# A nanobody on a four-helix bundle: reading an interface one mutant at a time

The target is a four-helix bundle copper-binding protein from Flavobacteriaceae.

Target sequence: MKRKNLIQTLYDCAAHCLNCADKCLTEENLSDMINCIRLDRICASTCIAAANALSVDCPKEDVEKLIAYCEEICSKCGEECAQHENEHCFECAKACKNCAEECSKF

Starting nanobody, numbered sequentially from its first residue: QVQLVESGGGLVQAGGSLRLSCAASGSVGKIYVAGWYRQAPGKQREVVATSLSKDRTEYADSVKGRFTISRDNDKNTVDLQMNNLKPEDTADYYCRAVLWYSPDDLHPYWGQGTQVTVSS

Both the structures and the verdicts on binding below come from computation, with predicted complexes judged by the quality of their interfaces; nothing was measured.

## CDR2 and CDR3 against the helices

The first mutant was built on the starting nanobody, which served as the template. Carrying L to I at position 52 (CDR2) and L to Y at position 106 (CDR3), the complex with the target was predicted to be far less stable than the template's. In the template, L52 lay against target residues E79 and Q83, while L106 packed against F90, A93, K94 and K97. The mutant gave no trustworthy placement on the target, so its new contacts cannot be read. Tyrosine's larger, more polar side chain may have suited the L106 site poorly, but the pair was tested together and the blame cannot be assigned. The template stayed.

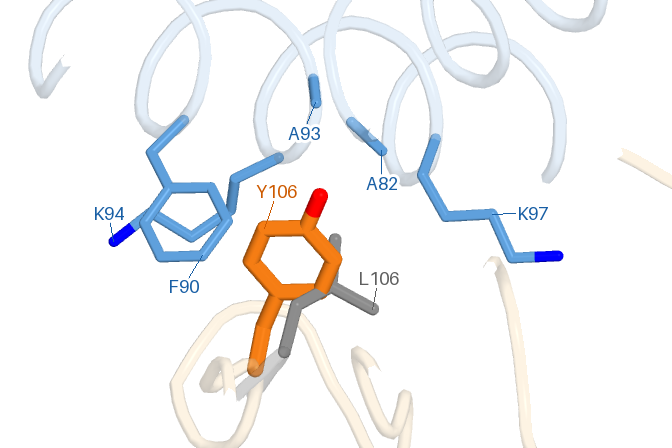
L to Y at position 106 of the binder, with the old side chain in gray, the new one in orange and target residues A82, F90, A93, K94 and K97 in blue. The close-ups each come from a single predicted structure, whose polar contacts are dashed; a bond that most other predictions lack is treated as absent in the text.

The next mutant paired R to K at position 96 with D to G at position 104, both in CDR3. These replacements were predicted to be neutral for affinity. The side chain of R96 had hydrogen-bonded to the backbone of the target's A82 and formed a salt bridge with E85. K96 kept the salt bridge and hydrogen-bonded to the backbone of Q83 instead. Residue 104 made only slight contact with the target before and after. The shared positive charge of arginine and lysine probably explains why so little changed. The template was kept.

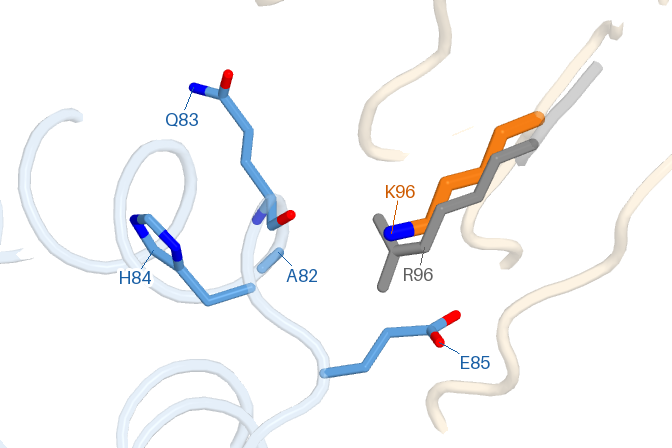
R to K at position 96 of the binder, near target residues A82, Q83, H84 and E85.

## CDR1 position 32 and its neighbors

Following Y to V at position 32 (CDR1) and T to N at position 50 (CDR2), the target was predicted to be bound about as well as by the template. Y32 had packed against G78, E79, A82 and K97 and hydrogen-bonded to the backbone of G78 and E79. V32 lost those hydrogen bonds and touched only E79 and K97. N50 still packed against Q83 and added a hydrogen bond to it. Elsewhere, the binder's K30 gained a salt bridge with E101, R45 gained one with E85, and Y37 gained a hydrogen bond to the backbone of Q83, while R96 lost its salt bridge with E85. The gains may have offset the losses. The template did not change.

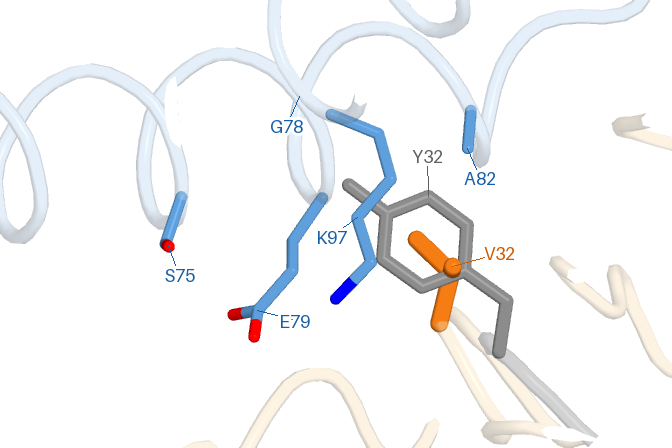
Y to V at position 32 of the binder, near target residues S75, G78, E79, A82 and K97.

Carrying L to M at position 52, D to N at position 104 and L to A at position 106, the complex was predicted to be less stable than the template's. M52 kept its contact with E79 but not Q83. A106 reached only F90, where L106 had also met A93, K94 and K97. N104 remained a marginal contact, and R96 lost its salt bridge with E85. Alanine's smaller hydrophobic surface is a likely contributor, though three replacements were made at once. This mutant was set aside.

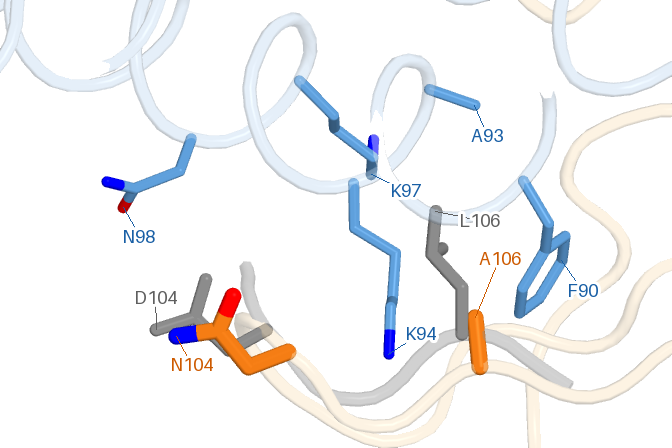
L to A at position 106 and D to N at position 104 of the binder, near target residues F90, A93, K94, K97 and N98.

## CDR3 near E87, CDR2 near E80

The next mutant combined L to M at position 106 with P to R at position 108, both in CDR3. The pair was predicted to enhance affinity for the target. M106 still packed against F90, K94 and K97. P108 had touched only F90; R108 kept that contact, formed a salt bridge with E87 and hydrogen-bonded through its side chain to the backbone of E85. Placing a positive charge beside an acidic residue probably helped, although the methionine's share is unknown. This mutant became the new template.

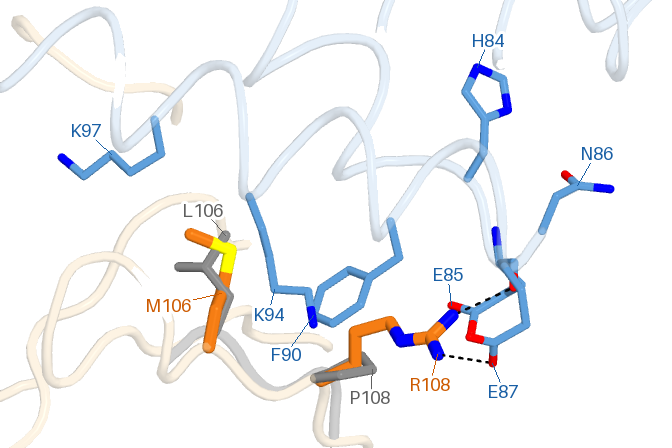
L to M at position 106 and P to R at position 108 of the binder, near target residues H84, E85, N86, E87, F90, K94 and K97.

Following L to G at position 52 and E to K at position 58, both in CDR2, the target was predicted to be bound about as well as by the template. G52 kept only a trace of leucine's contact with E79. K58 formed a salt bridge with E80, where E58 had made slight contact with Q83. T50 also gained a hydrogen bond to Q83, and R56 packed against K76. The new charge pairing may have made up for the lost leucine side chain. The template was retained.

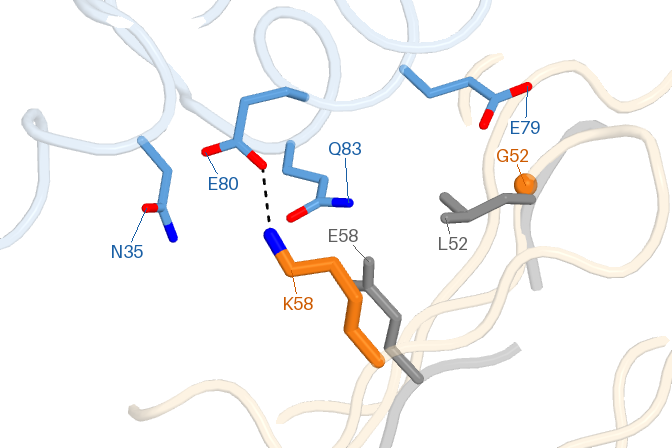
E to K at position 58 and L to G at position 52 of the binder, near target residues N35, E79, E80 and Q83.

## CDR1 and CDR3 around A82 and K97

Carrying Y to E at position 32 and V to M at position 98 (CDR3), the complex was predicted to be far less stable than the template's. Y32 had packed against G78, E79, A82 and K97 and hydrogen-bonded to the backbone of E79, while V98 had packed against F90. The mutant yielded no reliable placement. A negative charge at position 32 would probably be unwelcome beside E79, even with K97 nearby, but the methionine was not tested apart from it. The template remained in use.

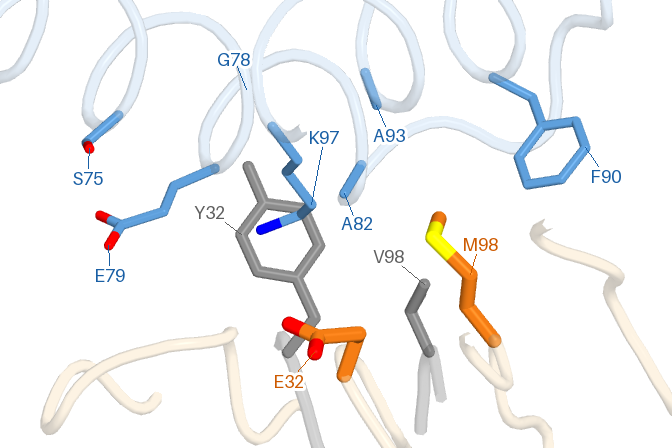
Y to E at position 32 and V to M at position 98 of the binder, near target residues S75, G78, E79, A82, F90, A93 and K97.

The next mutant combined Y to V at position 32, D to G at position 55 (CDR2) and H to K at position 107 (CDR3). Together they were predicted to enhance affinity. V32 again touched only E79 and K97. Residue 55 had no steady contact either way, and residue 107 only grazed F90. Elsewhere, K30 gained a salt bridge with E101, W100 gained a hydrogen bond to N98, and V98 exchanged F90 for A82. V33 lost its contact with E79, and R96 its contact with Q83. The K30 salt bridge, a pairing of opposite charges, is a plausible contributor, but no single replacement can be credited. This mutant became the template.

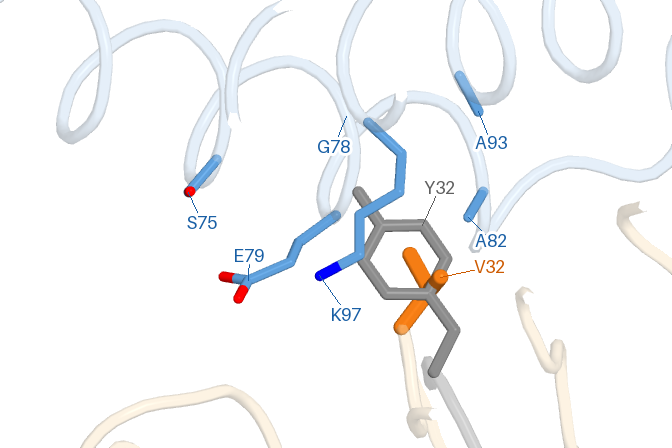
Y to V at position 32 of the binder, near target residues S75, G78, E79, A82, A93 and K97.

Following V to Y at position 32 and M to L at position 106, which restored the starting residues at both sites, the target was predicted to be bound worse than by the template. Y32 recovered its wider packing and its hydrogen bond to the backbone of E79, and L106 met the same F90, A93 and K94 as M106. V33, R96 and V98 also regained their contacts with E79, Q83 and F90. However, K30 lost its salt bridge with E101, and W100 lost both its hydrogen bond to N98 and its packing against E101. Those losses may have outweighed the gains. The template stood.

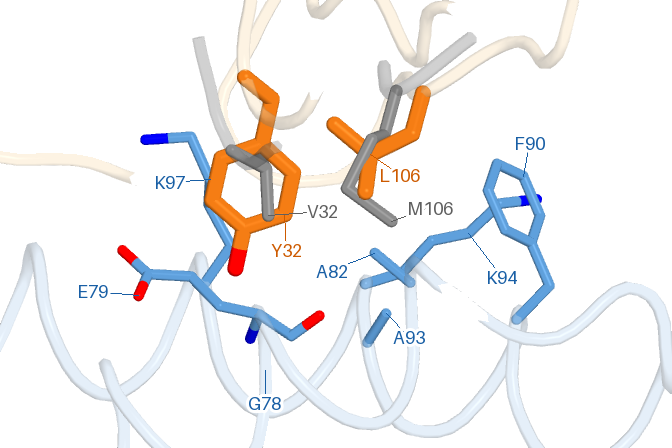
V to Y at position 32 and M to L at position 106 of the binder, near target residues G78, E79, A82, F90, A93, K94 and K97.

## CDR2 and CDR3 beside the acidic residues

Carrying L to R at position 52 and R to K at position 108, the complex was predicted to be far less stable than the template's. L52 had packed against E79. R108 had formed salt bridges with E85 and E87, hydrogen-bonded to the backbone of E85 and packed against F90. The mutant had no dependable placement. Lysine keeps arginine's charge, and an arginine near E79 might have been expected to fit, so the contacts do not explain the size of the drop. The template was unchanged.

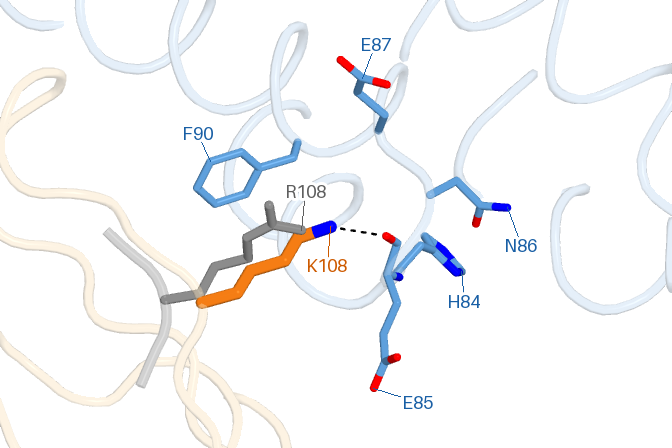
R to K at position 108 of the binder, near target residues H84, E85, N86, E87 and F90.

The next mutant paired T to L at position 50 with E to K at position 58, both in CDR2. The pair was predicted to enhance affinity. L50 packed against Q83, as T50 had. E58 had sat close to E80, a residue of like charge; K58 hydrogen-bonded to Q83 instead. V33 regained contact with E79, and R56 packed against K76. Relief of the repulsion between E58 and E80 is a reasonable explanation, though leucine's contribution was not separated. This mutant became the template.

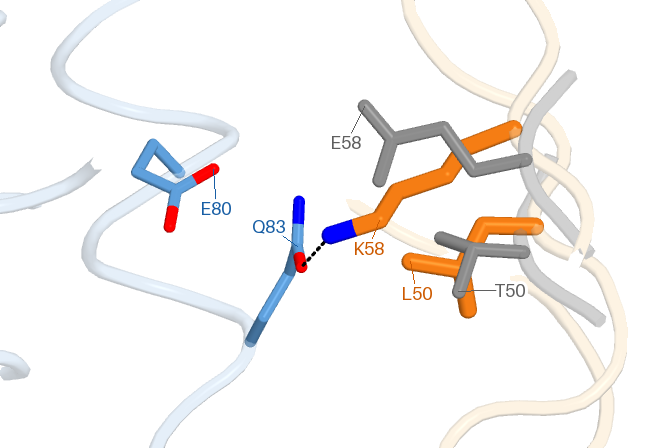
E to K at position 58 and T to L at position 50 of the binder, near target residues E80 and Q83.

## CDR1 and CDR3 near N98 and E101

Following K to R at position 30 and W to H at position 100, the target was predicted to be bound far worse than by the template. R30 kept the salt bridge with E101 but lay close to K97, a like charge. W100 had packed against K97 and E101 and hydrogen-bonded to N98; H100 kept only the K97 contact. Y37 also lost its hydrogen bond to the backbone of Q83, and R56 its packing against K76. Histidine's smaller ring probably covered less of the target, but the two replacements were not separated. The template held.

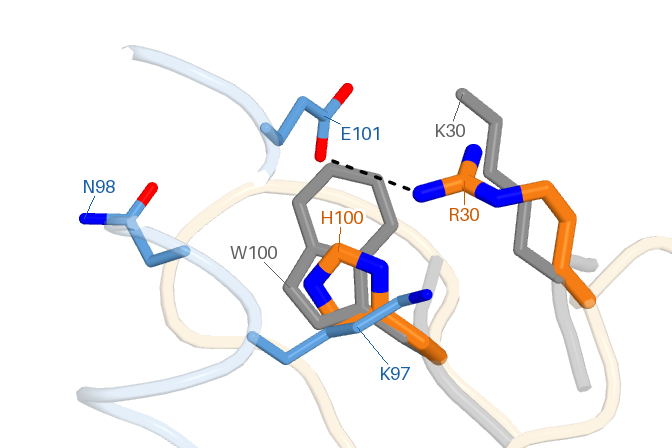
W to H at position 100 and K to R at position 30 of the binder, near target residues K97, N98 and E101.

Carrying P to A at position 103 and D to N at position 104, the complex was predicted to be about as stable as the template's. A103 touched N98 as lightly as P103 had. N104 hydrogen-bonded to N98 through both its backbone and its side chain. K54 and R56 gained salt bridges with E72, and M106 gained contact with K97, while V33 lost E79. The contacts do not show why these additions brought no predicted benefit. The template was kept.

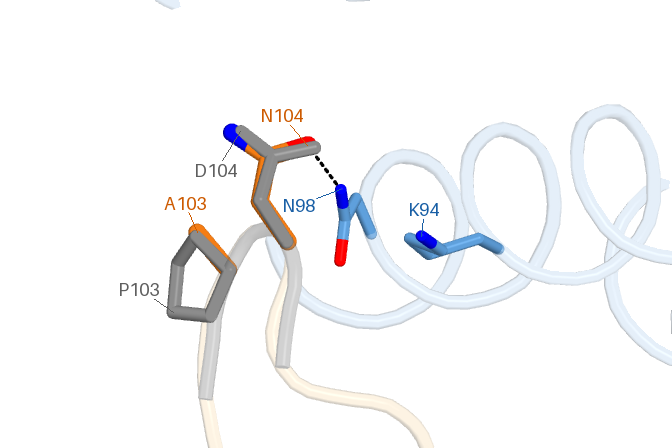
D to N at position 104 and P to A at position 103 of the binder, near target residues K94 and N98.

## All three loops around E79, A82 and E85

The next mutant combined V to L at position 33 (CDR1), S to G at position 53 (CDR2) and V to S at position 98 (CDR3). Together they were predicted to reduce affinity strongly. V33 had packed against E79 and A82, and V98 against A82. S53 had hydrogen-bonded to E79 through both backbone and side chain. No credible placement emerged for the mutant. Glycine has no side chain to replace serine's hydrogen bond, which may have mattered, but the three effects cannot be untangled. The template stayed in place.

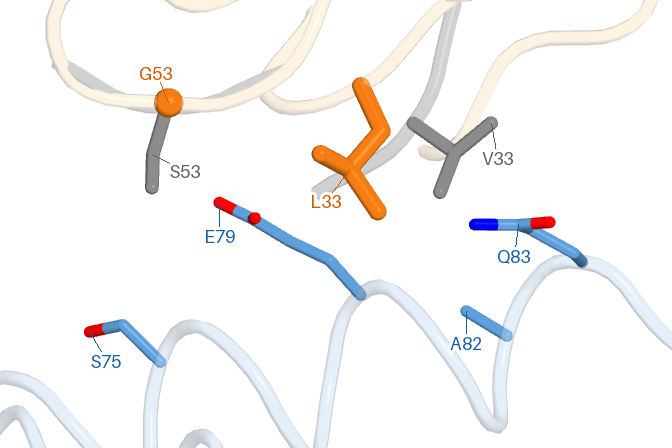
V to L at position 33 and S to G at position 53 of the binder, laid onto the earlier design's pose near target residues S75, E79, A82 and Q83.

Following L to R at position 50, S to A at position 53 and K to R at position 58, the target was predicted to be bound far worse than by the template. R50 still packed against Q83 and added a hydrogen bond. A53 kept the backbone hydrogen bond to E79 but lost the side-chain one, and R58 had no steady contact. V32 lost E79, Y37 lost its hydrogen bond to the backbone of Q83, and R56 lost K76. Alanine's lack of a hydroxyl group accounts for the lost S53 bond, but perhaps not for the whole decline. The template was not replaced.

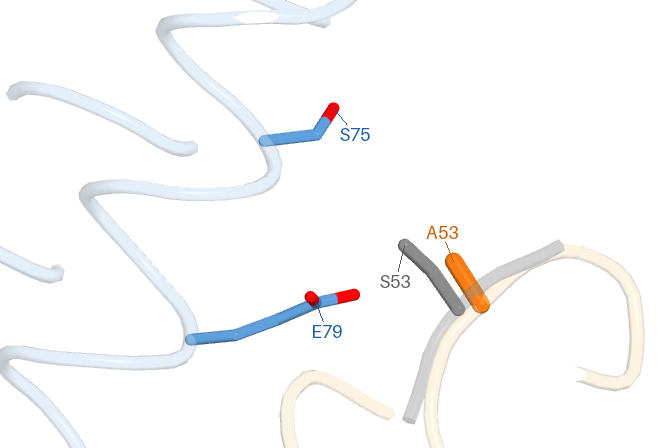
S to A at position 53 of the binder, near target residues S75 and E79.

Carrying S to R at position 102 and R to G at position 108, both in CDR3, the complex was predicted to be far less stable than the template's. S102 had only brushed N98, whereas R108 had held E85, E87 and F90. The mutant had no settled placement. Glycine cannot form R108's salt bridges, which probably contributed; the effect of R102 remains unknown. The template was left as it was.

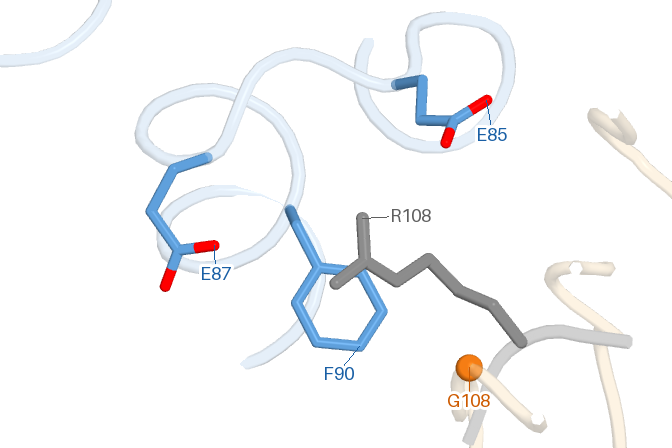
R to G at position 108 of the binder, near target residues E85, E87 and F90.

## The final complex

The best design overall was the mutant that introduced L50 and K58. It also carried V32, G55, M106, K107 and R108 from earlier rounds, and was predicted to bind far better than the starting nanobody.

Final nanobody: QVQLVESGGGLVQAGGSLRLSCAASGSVGKIVVAGWYRQAPGKQREVVALSLSKGRTKYADSVKGRFTISRDNDKNTVDLQMNNLKPEDTADYYCRAVLWYSPDDMKRYWGQGTQVTVSS

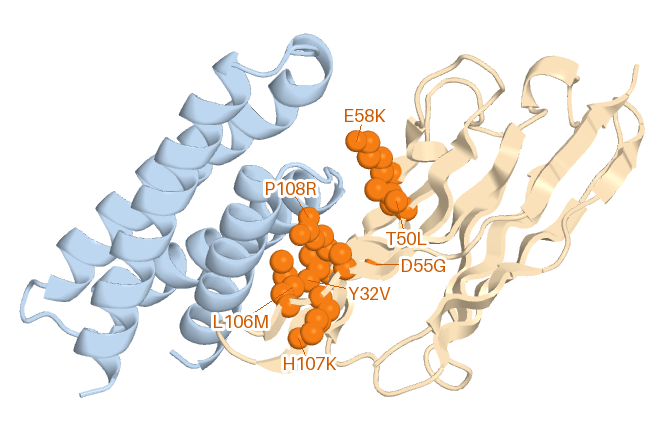
The whole final complex, with the target in pale blue, the binder in pale orange and the side chains that differ from the start shown as orange spheres.

## What this target wants from a binder

The predictions favor positive charge where the binder meets the target's acidic residues. R108 was the clearest case: it arrived in an improved pair, and both mutants that replaced it, with lysine or glycine, fared far worse, though each carried a second replacement. K30 paired with E101, and R96 with E85, where lysine also appeared tolerable. At position 58, lysine was neutral in one pair and favorable in another, while glutamate sat near E80.

Between these charges, the predictions favor hydrophobic side chains of suitable size. M106 or leucine covered F90 and its neighbors; alanine and tyrosine appeared only in mutants that did worse. V32 did well in the final setting, although tyrosine made more contacts of its own. V33 and V98 lined A82, and W100 spanned K97 and E101. S53 is worth keeping for its hydrogen bonds to E79, since both mutants that lost it declined sharply.

Some positions appeared more forgiving. Glycine at 52 and changes at 104 were each tolerated in at least one combination. The main things to avoid are acidic side chains near E79 or E80, and trimming the large contacts at 100 and 108. Because every mutant carried more than one replacement, these remain predicted tendencies, best tested one residue at a time.